# Edits to a nanobody against ribosome-binding factor A

Target, ribosome-binding factor A from Actinomycetota: MSEPNQRMRRVNSIVRAILAREVEMLDDARLNLVSITGVDTAPNLRTATVYLSALDMSGIDEVVDTLNSNTHRFQAVLGREVRMKYTPVLTFEADPAVISAERIERLLRDLGEEE

Starting nanobody, numbered sequentially along the chain: DVQLVESGGGLVQAGGSLRLSCAASGFTARIINSYWGRQAPGKGREWVSGITSRTGSTAYASSVKGRFTISRDNAKNTLYLQMNNLKPEDTALYYCVKRVLIEGPSGYYVTYYDYWGQGTQVTVSS

Modelled complex:
Amino acid sequence: MSEPNQRMRRVNSIVRAILAREVEMLDDARLNLVSITGVDTAPNLRTATVYLSALDMSGIDEVVDTLNSNTHRFQAVLGREVRMKYTPVLTFEADPAVISAERIERLLRDLGEEE
Amino acid sequence: DVQLVESGGGLVQAGGSLRLSCAASGFTARIINSYWGRQAPGKGREWVSGITSRTGSTAYASSVKGRFTISRDNAKNTLYLQMNNLKPEDTALYYCVKRVLIEGPSGYYVTYYDYWGQGTQVTVSS
Repeated sequence: MSEPNQRMRRVNSIVRAILAREVEMLDDARLNLVSITGVDTAPNLRTATVYLSALDMSGIDEVVDTLNSNTHRFQAVLGREVRMKYTPVLTFEADPAVISAERIERLLRDLGEEE
Repeated sequence: DVQLVESGGGLVQAGGSLRLSCAASGFTARIINSYWGRQAPGKGREWVSGITSRTGSTAYASSVKGRFTISRDNAKNTLYLQMNNLKPEDTALYYCVKRVLIEGPSGYYVTYYDYWGQGTQVTVSS
């Protein structure tokens, strides 16, 4: 018997895979250079947050806005390809773990300069 | 073995031009994206420009738009970056990256693989 968290992990993995393929199908150099690092689907399946990273996080907000403007396309693909009770409303966000790593790298550079 | 080999870097005075090349070999999976990144001493990595494999759609970082042009030669399996009107702040190690998307047998698992070149140094003097 799967625990609820492991069941949701499988849902999250399926959603991530479908969205990654659909982002690639947009064939947009600005969008295809980001990674979907994770998906957090609510247990009631009505909402999901999609996390993004990029090589250079300084431009990530524009990518997030662009993807959030296309949520109907992504939700339509999910509804067609996945047997879920509901098709979740998607929100794209920059991955906070990636933002934290970039800040740590900056701090390490600053500390090296103090010596 | 997958290899990405950059060339064309060097020392140039401000206002000058350079053309970078990235020769690719050994890929067995389909490349979905190719792009140039750069890293200046003591700074984080910066995405510079990318090109998609399907249609050749291009995009540029705002700091280089209008000065840099990405292109490719599919027959030579080579990616290019034409850099014009170079500025001292363009000084960095420039590297090419090629991305493949690998799907598991059921289609419910995906992995991004990014292959990186070693880079070519560009130094712009004032």

All structures and binding outcomes here were predicted by computer, not measured.

## T58Y

The predicted consequence of T58Y was weakened binding. In the binder's CDR2, Thr58 only grazed target Ala29, and the larger tyrosine did no more, so the contacts did not explain the loss. The starting design remained the baseline.

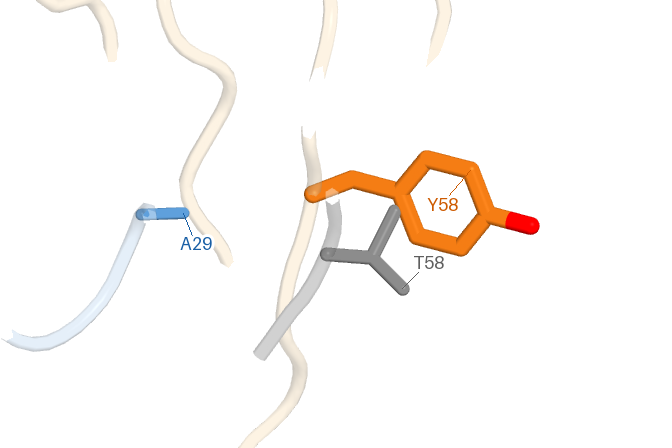
T58Y beside target Ala29, with the old side chain gray, the new one orange and the target blue. The close-ups each come from a single predicted structure, whose polar contacts are dashed; the text follows the consensus of the predictions, so the two can differ.

## R54N and R99Y

Adding R54N and R99Y was expected to make binding far weaker. CDR2 Arg54 had rested against target Asp27, while CDR3 Arg99 had hydrogen-bonded to target Ser35 and the Val34 backbone. The mutant could not be placed reliably, and neither edit could be blamed alone. Both were dropped.

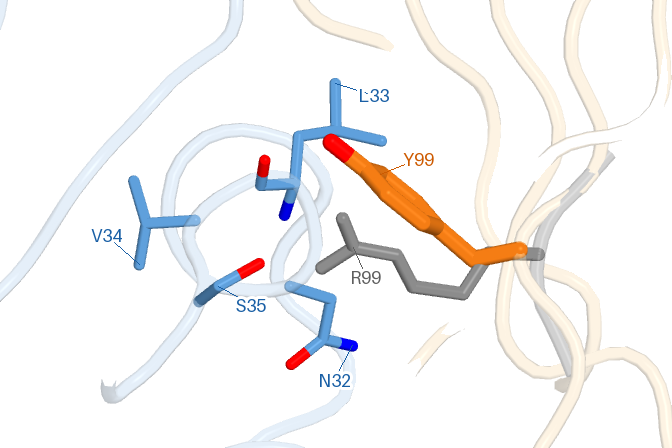
R99Y, laid onto the earlier pose, with target Asn32, Leu33, Val34 and Ser35.

## A59Y

Under A59Y, computed affinity fell steeply, and the baseline stood. The methyl group of CDR2 Ala59 had nestled against target Ala29 and Arg30. With tyrosine no dependable binding mode emerged, suggesting too little room for a ring.

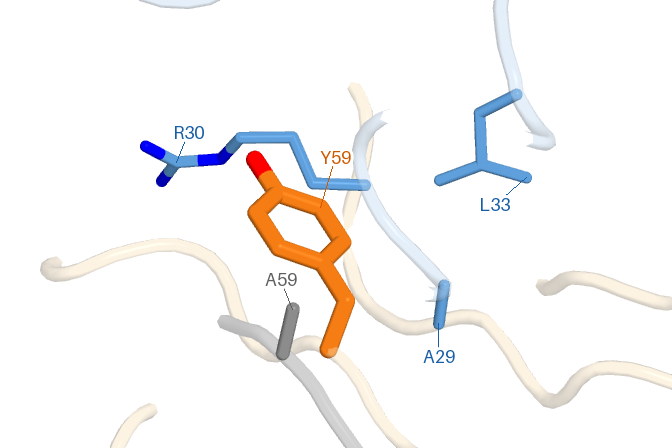
A59Y with target Ala29, Arg30 and Leu33.

## G104D

Versus the baseline, the G104D mutant was predicted to bind about equally well. Neither glycine nor aspartate at this CDR3 position made lasting contact with the target, which probably explained why the added charge mattered little. The edit was not kept.

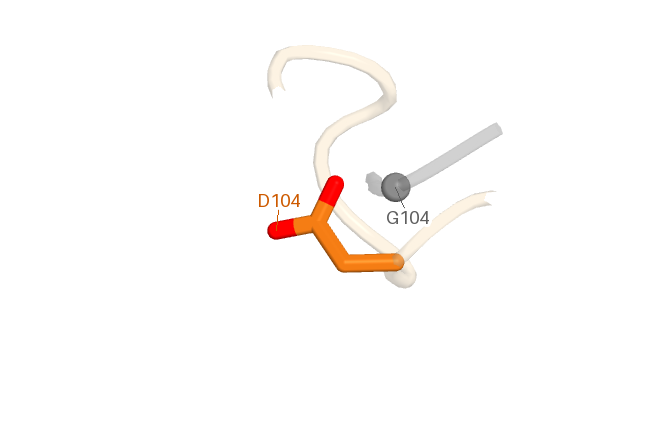
G104D, with no target residue near enough to be drawn.

## V110T

The V110T edit reduced modelled affinity and was discarded. CDR3 Val110 had lain against target Ala17 and made a backbone hydrogen bond to target Arg16, whereas threonine merely brushed Arg16. The two side chains are similar in shape, so the site appeared to prefer a methyl to a hydroxyl.

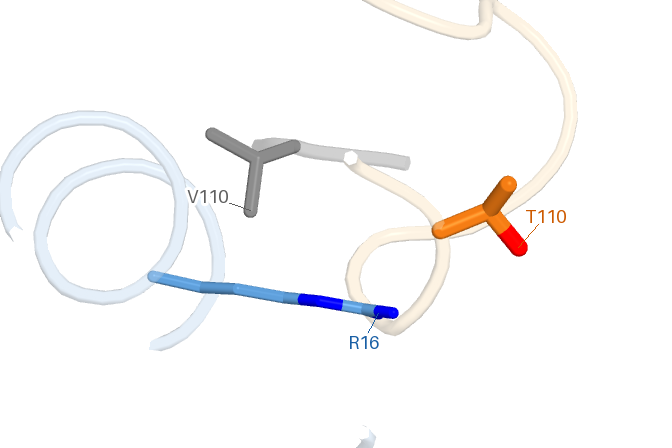
V110T near target Arg16, with the old binder laid onto the new pose.

## T52S

T52S greatly weakened predicted binding and was rejected. CDR2 Thr52 had hydrogen-bonded to target Asp27 and fitted against the loop from Asp27 to Ala29. Serine retained a hydroxyl but gave no trustworthy pose. Threonine's methyl may have filled space or oriented that hydroxyl.

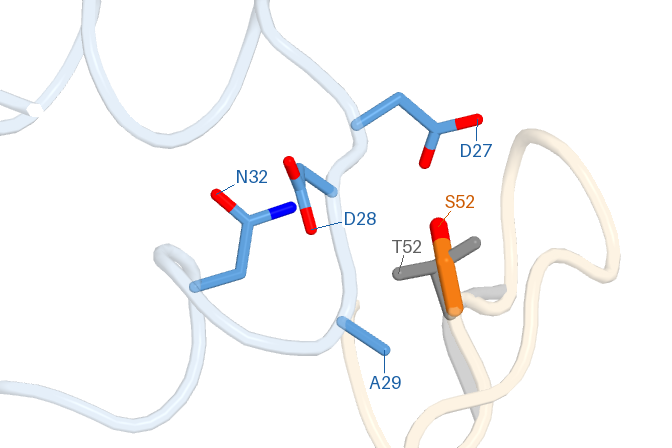
T52S, laid onto the earlier pose, with target Asp27, Asp28, Ala29 and Asn32.

## A29V, Y108E and T111E

Adding A29V, Y108E and T111E was expected to make binding tighter, and this mutant became the baseline. In CDR3, Tyr108 had leaned on target Ile14; Glu108 instead made a backbone hydrogen bond to target Ser13, and binder Leu101 gained contact with target Arg21. Binder positions 29 (CDR1) and 111 (CDR3) had no persistent partner before or after. Credit could not be assigned to any single edit.

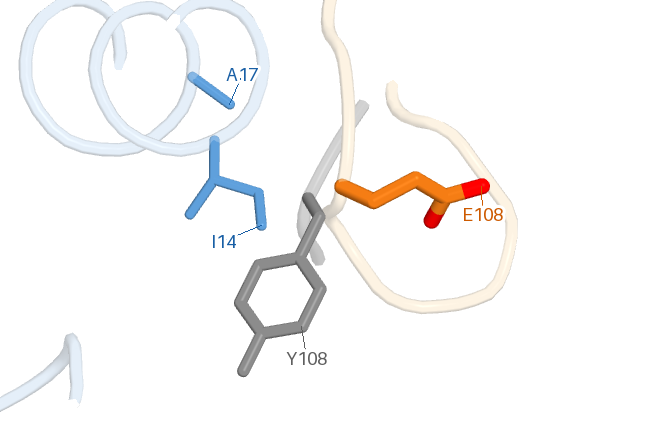
Y108E with target Ile14 and Ala17.

## N33Y

Under N33Y, predicted affinity went up, and the edit was carried forward. CDR1 Asn33 had touched target Asn32 and hydrogen-bonded to its backbone. Tyrosine bonded to the target's Ala29 backbone instead and spread across Ala29, Asn32 and Leu33, plausibly burying more nonpolar surface. Hydrogen bonds also appeared from the binder's Tyr60 backbone to target Arg30, and from binder Arg99 to the target's Leu33 backbone.

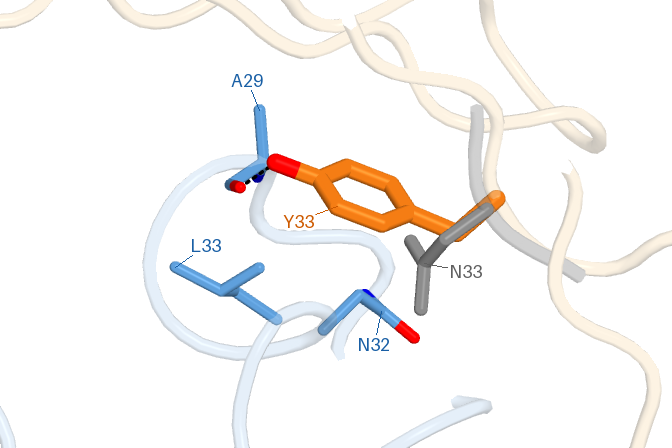
N33Y with target Ala29, Asn32 and Leu33.

## T52A and Y112F

Versus the baseline, the mutant with T52A and Y112F was computed to be a much weaker binder, and it was set aside. Each edit removed a hydroxyl from a hydrogen-bonding residue: CDR2 Thr52 had engaged target Asp27, and CDR3 Tyr112 the backbone of target Ile36. No reliable pose remained, and either loss could have been responsible.

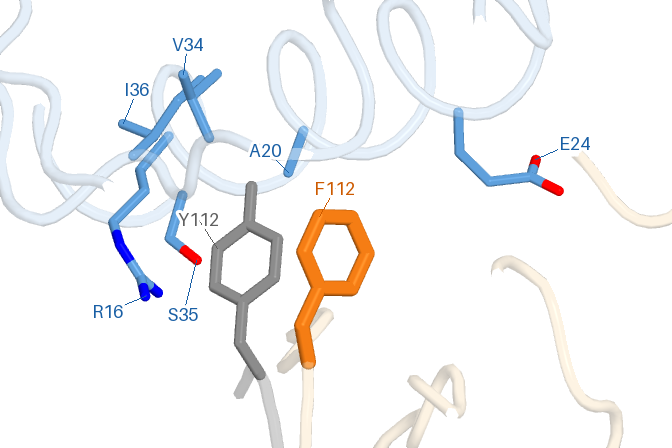
Y112F with target Arg16, Ala20, Glu24, Val34, Ser35 and Ile36.

## Y112A

The Y112A edit sharply reduced predicted affinity, leaving the baseline unchanged. Besides its hydrogen bond, binder Tyr112 had lain along target Ser35 and Ile36. Alanine offered neither ring nor hydroxyl, and the binder's placement became uncertain, suggesting that tyrosine anchored CDR3 to this strand.

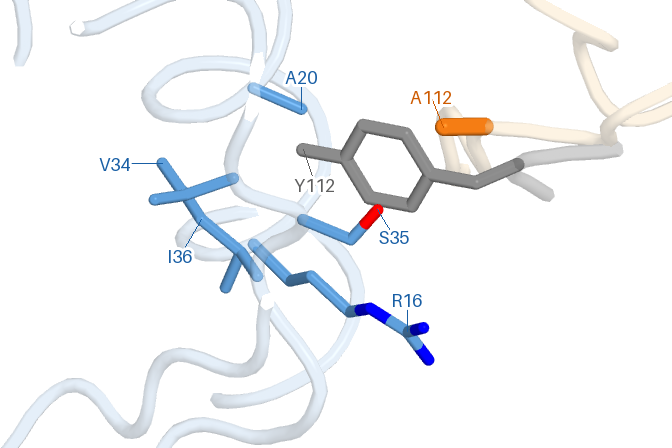
Y112A with target Arg16, Ala20, Val34, Ser35 and Ile36.

## I32V and Y33N

The modelled consequence of I32V with Y33N was weakened binding, and neither was kept. In CDR1, Val32 preserved isoleucine's contact with target Glu24, while Asn33 returned to target Asn32 alone, giving up Ala29 and Leu33. Undoing the earlier gain from tyrosine was the likely cause, although I32V was not tested separately.

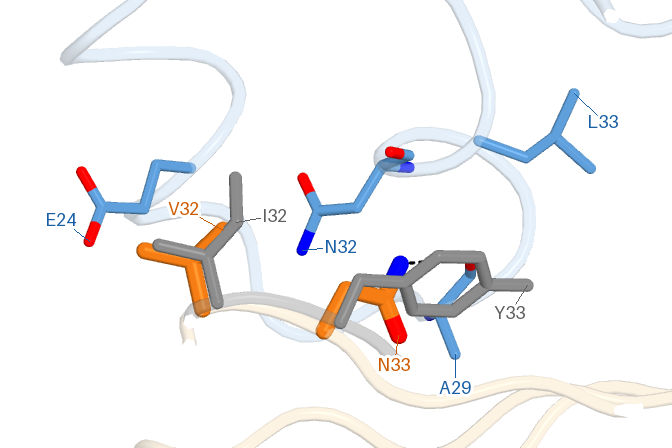
Y33N and I32V with target Glu24, Ala29, Asn32 and Leu33.

## T55S and V110A

Adding T55S and V110A was predicted to make binding weaker, so the baseline held. CDR2 Ser55 kept threonine's hydrogen bonds to target Asp27 but not its packing. CDR3 Ala110 still met target Ala17 but lost the backbone hydrogen bond to Arg16. In the framework, Trp47 reached target Asp56 and Tyr95 left target Leu55. This mutant alone could not separate the edits.

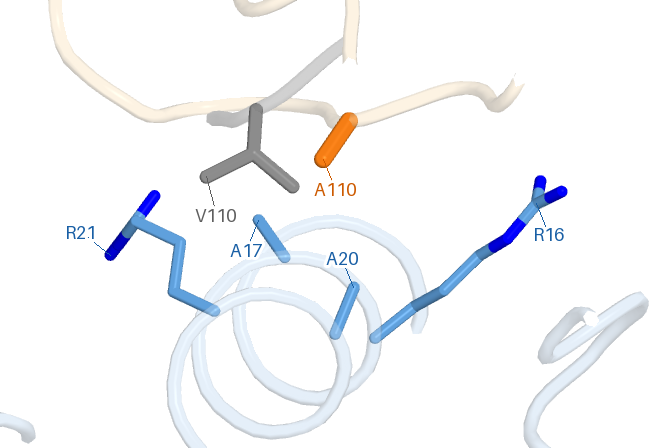
V110A with target Arg16, Ala17, Ala20 and Arg21.

## T55S

Under T55S alone, computed affinity rose, and the edit joined the baseline. Binder Ser55 again hydrogen-bonded to target Asp27 through backbone and side chain, while neighbouring Arg54 gained contact with target Glu24. The methyl seemed dispensable here, unlike that of binder Thr52. The result also implicated V110A in the preceding loss.

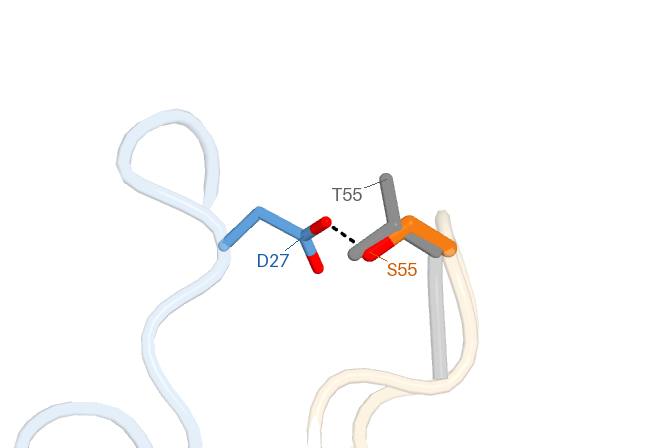
T55S with target Asp27.

## E108S and V110A

Versus the baseline, the mutant with E108S and V110A was the weaker predicted binder and was not retained. Both CDR3 positions kept their contacts, 108 with target Ser13 and 110 with target Arg16 and Ala17. Binder Glu111 even gained a salt bridge to target Arg16, and binder Tyr112 reached target Ala20. However, binder Tyr35, Arg45 and Trp47 parted from target Leu33, Leu55 and Arg30, respectively, which may have outweighed those gains.

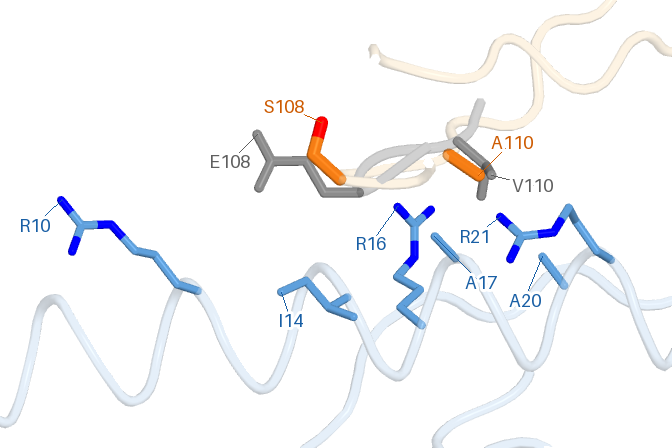
V110A and E108S with target Arg10, Ile14, Arg16, Ala17, Ala20 and Arg21.

## R99S

The R99S edit greatly reduced modelled affinity and was dropped. Binder Arg99 had hydrogen-bonded to target Ser35 and the backbone of Leu33 and Val34. Serine gave no convincing pose, probably because it lacked both arginine's reach and its array of hydrogen-bond donors.

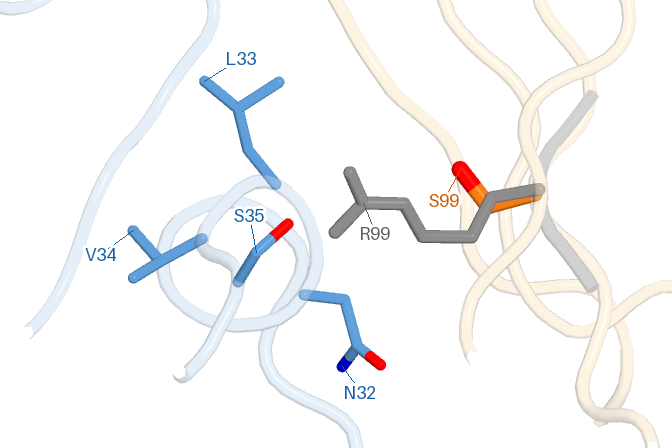
R99S, laid onto the earlier pose, with target Asn32, Leu33, Val34 and Ser35.

## A59W

The predicted consequence of A59W was weakened binding, so alanine stayed. The pose shifted: binder position 59 left target Ala29 and Arg30 for Asn32, Leu33, Leu55 and Asp56, hydrogen-bonding to Asn32. Binder Trp47 and Ser57 gained contacts, but binder Tyr33 lost its hold on target Ala29 and Asn32. As with A59Y, a ring seemed too bulky for the original fit.

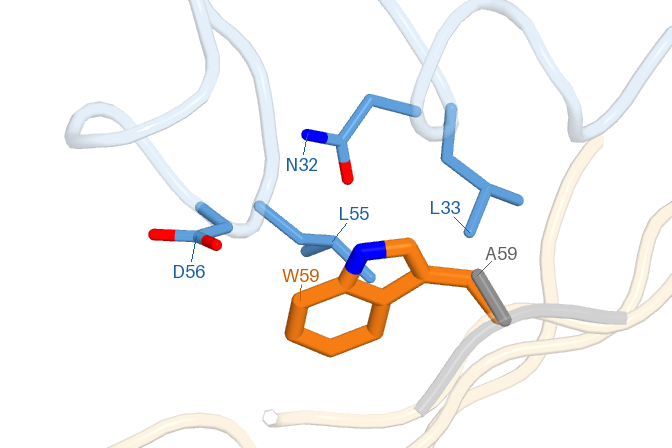
A59W with target Asn32, Leu33, Leu55 and Asp56, the old binder laid onto the new pose.

## Y112W

Adding Y112W was expected to make binding far weaker, and it was rejected. Tryptophan touched target Ala20, Val23, Val34 and Ser35 but lost tyrosine's packing and backbone hydrogen bond at target Ile36. Binder Arg45, Arg54 and Leu101 also lost contacts. A broader aromatic surface apparently could not replace a well-placed phenol.

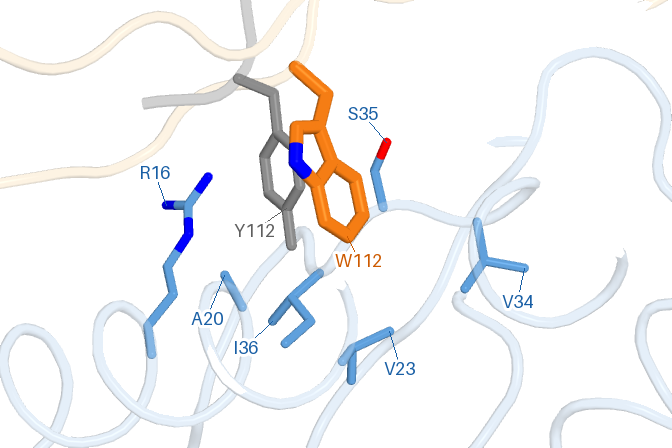
Y112W with target Arg16, Ala20, Val23, Val34, Ser35 and Ile36.

## Y33V and G104D

Under Y33V and G104D, predicted affinity went up, and both were kept. CDR1 Val33 sat against target Asn32 and Leu33 but released Ala29, whose backbone bonded to binder Ser57 instead. Binder Glu108 gained a salt bridge to target Arg10, binder Arg99 traded the target's Leu33 backbone for that of Asn32, and binder Tyr60 lost its bond to target Arg30. Binder Asp104 still had no stable partner. Its earlier neutrality pointed to Y33V, although that test used a different baseline.

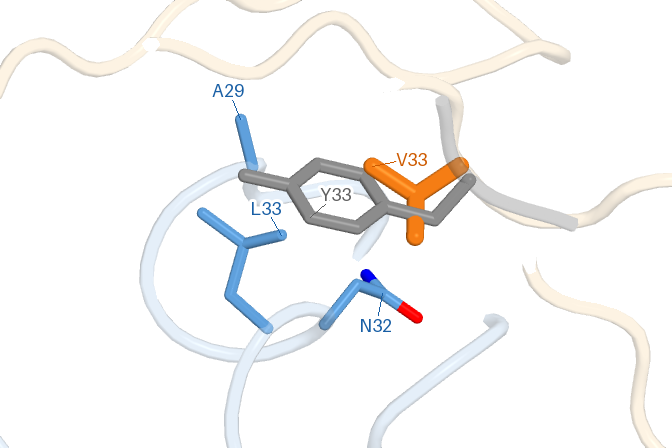
Y33V with target Ala29, Asn32 and Leu33.

## The combined edits: A29V, Y108E, T111E, T55S, N33V and G104D

This last mutant was the best overall, predicted to bind far better than the start, with a confidently modelled interface.

Final sequence: DVQLVESGGGLVQAGGSLRLSCAASGFTVRIIVSYWGRQAPGKGREWVSGITSRSGSTAYASSVKGRFTISRDNAKNTLYLQMNNLKPEDTALYYCVKRVLIEDPSGEYVEYYDYWGQGTQVTVSS

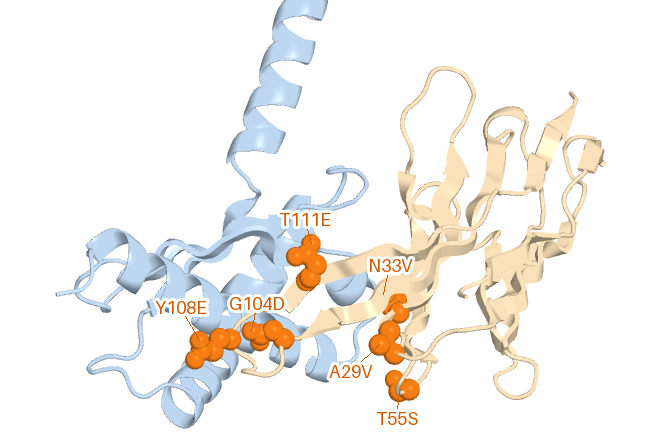
The final complex, with the target pale blue, the binder pale orange and side chains that differ from the start as orange spheres.

## What the target wanted from a binder

The predictions favored precise polar anchors: binder Arg99 and Tyr112 along the target segment from Asn32 to Ile36, and small hydroxyl side chains at target Asp27, with threonine preferred at binder position 52 and serine at 55. Around these they favored compact nonpolar residues: binder Val33 against target Asn32 and Leu33, Ala59 against target Ala29 and Arg30, and Val110 against target Ala17. Complementary charges lined the target's helical face, where binder Glu108, Glu103 and Arg54 met Arg10, Arg21 and Glu24, respectively, although none of these pairs was tested alone.

The binder edits to avoid, by these predictions, were aromatic rings at 58 or 59, trimming Thr52, a smaller or more polar residue at 110, and replacing Arg99 or Tyr112.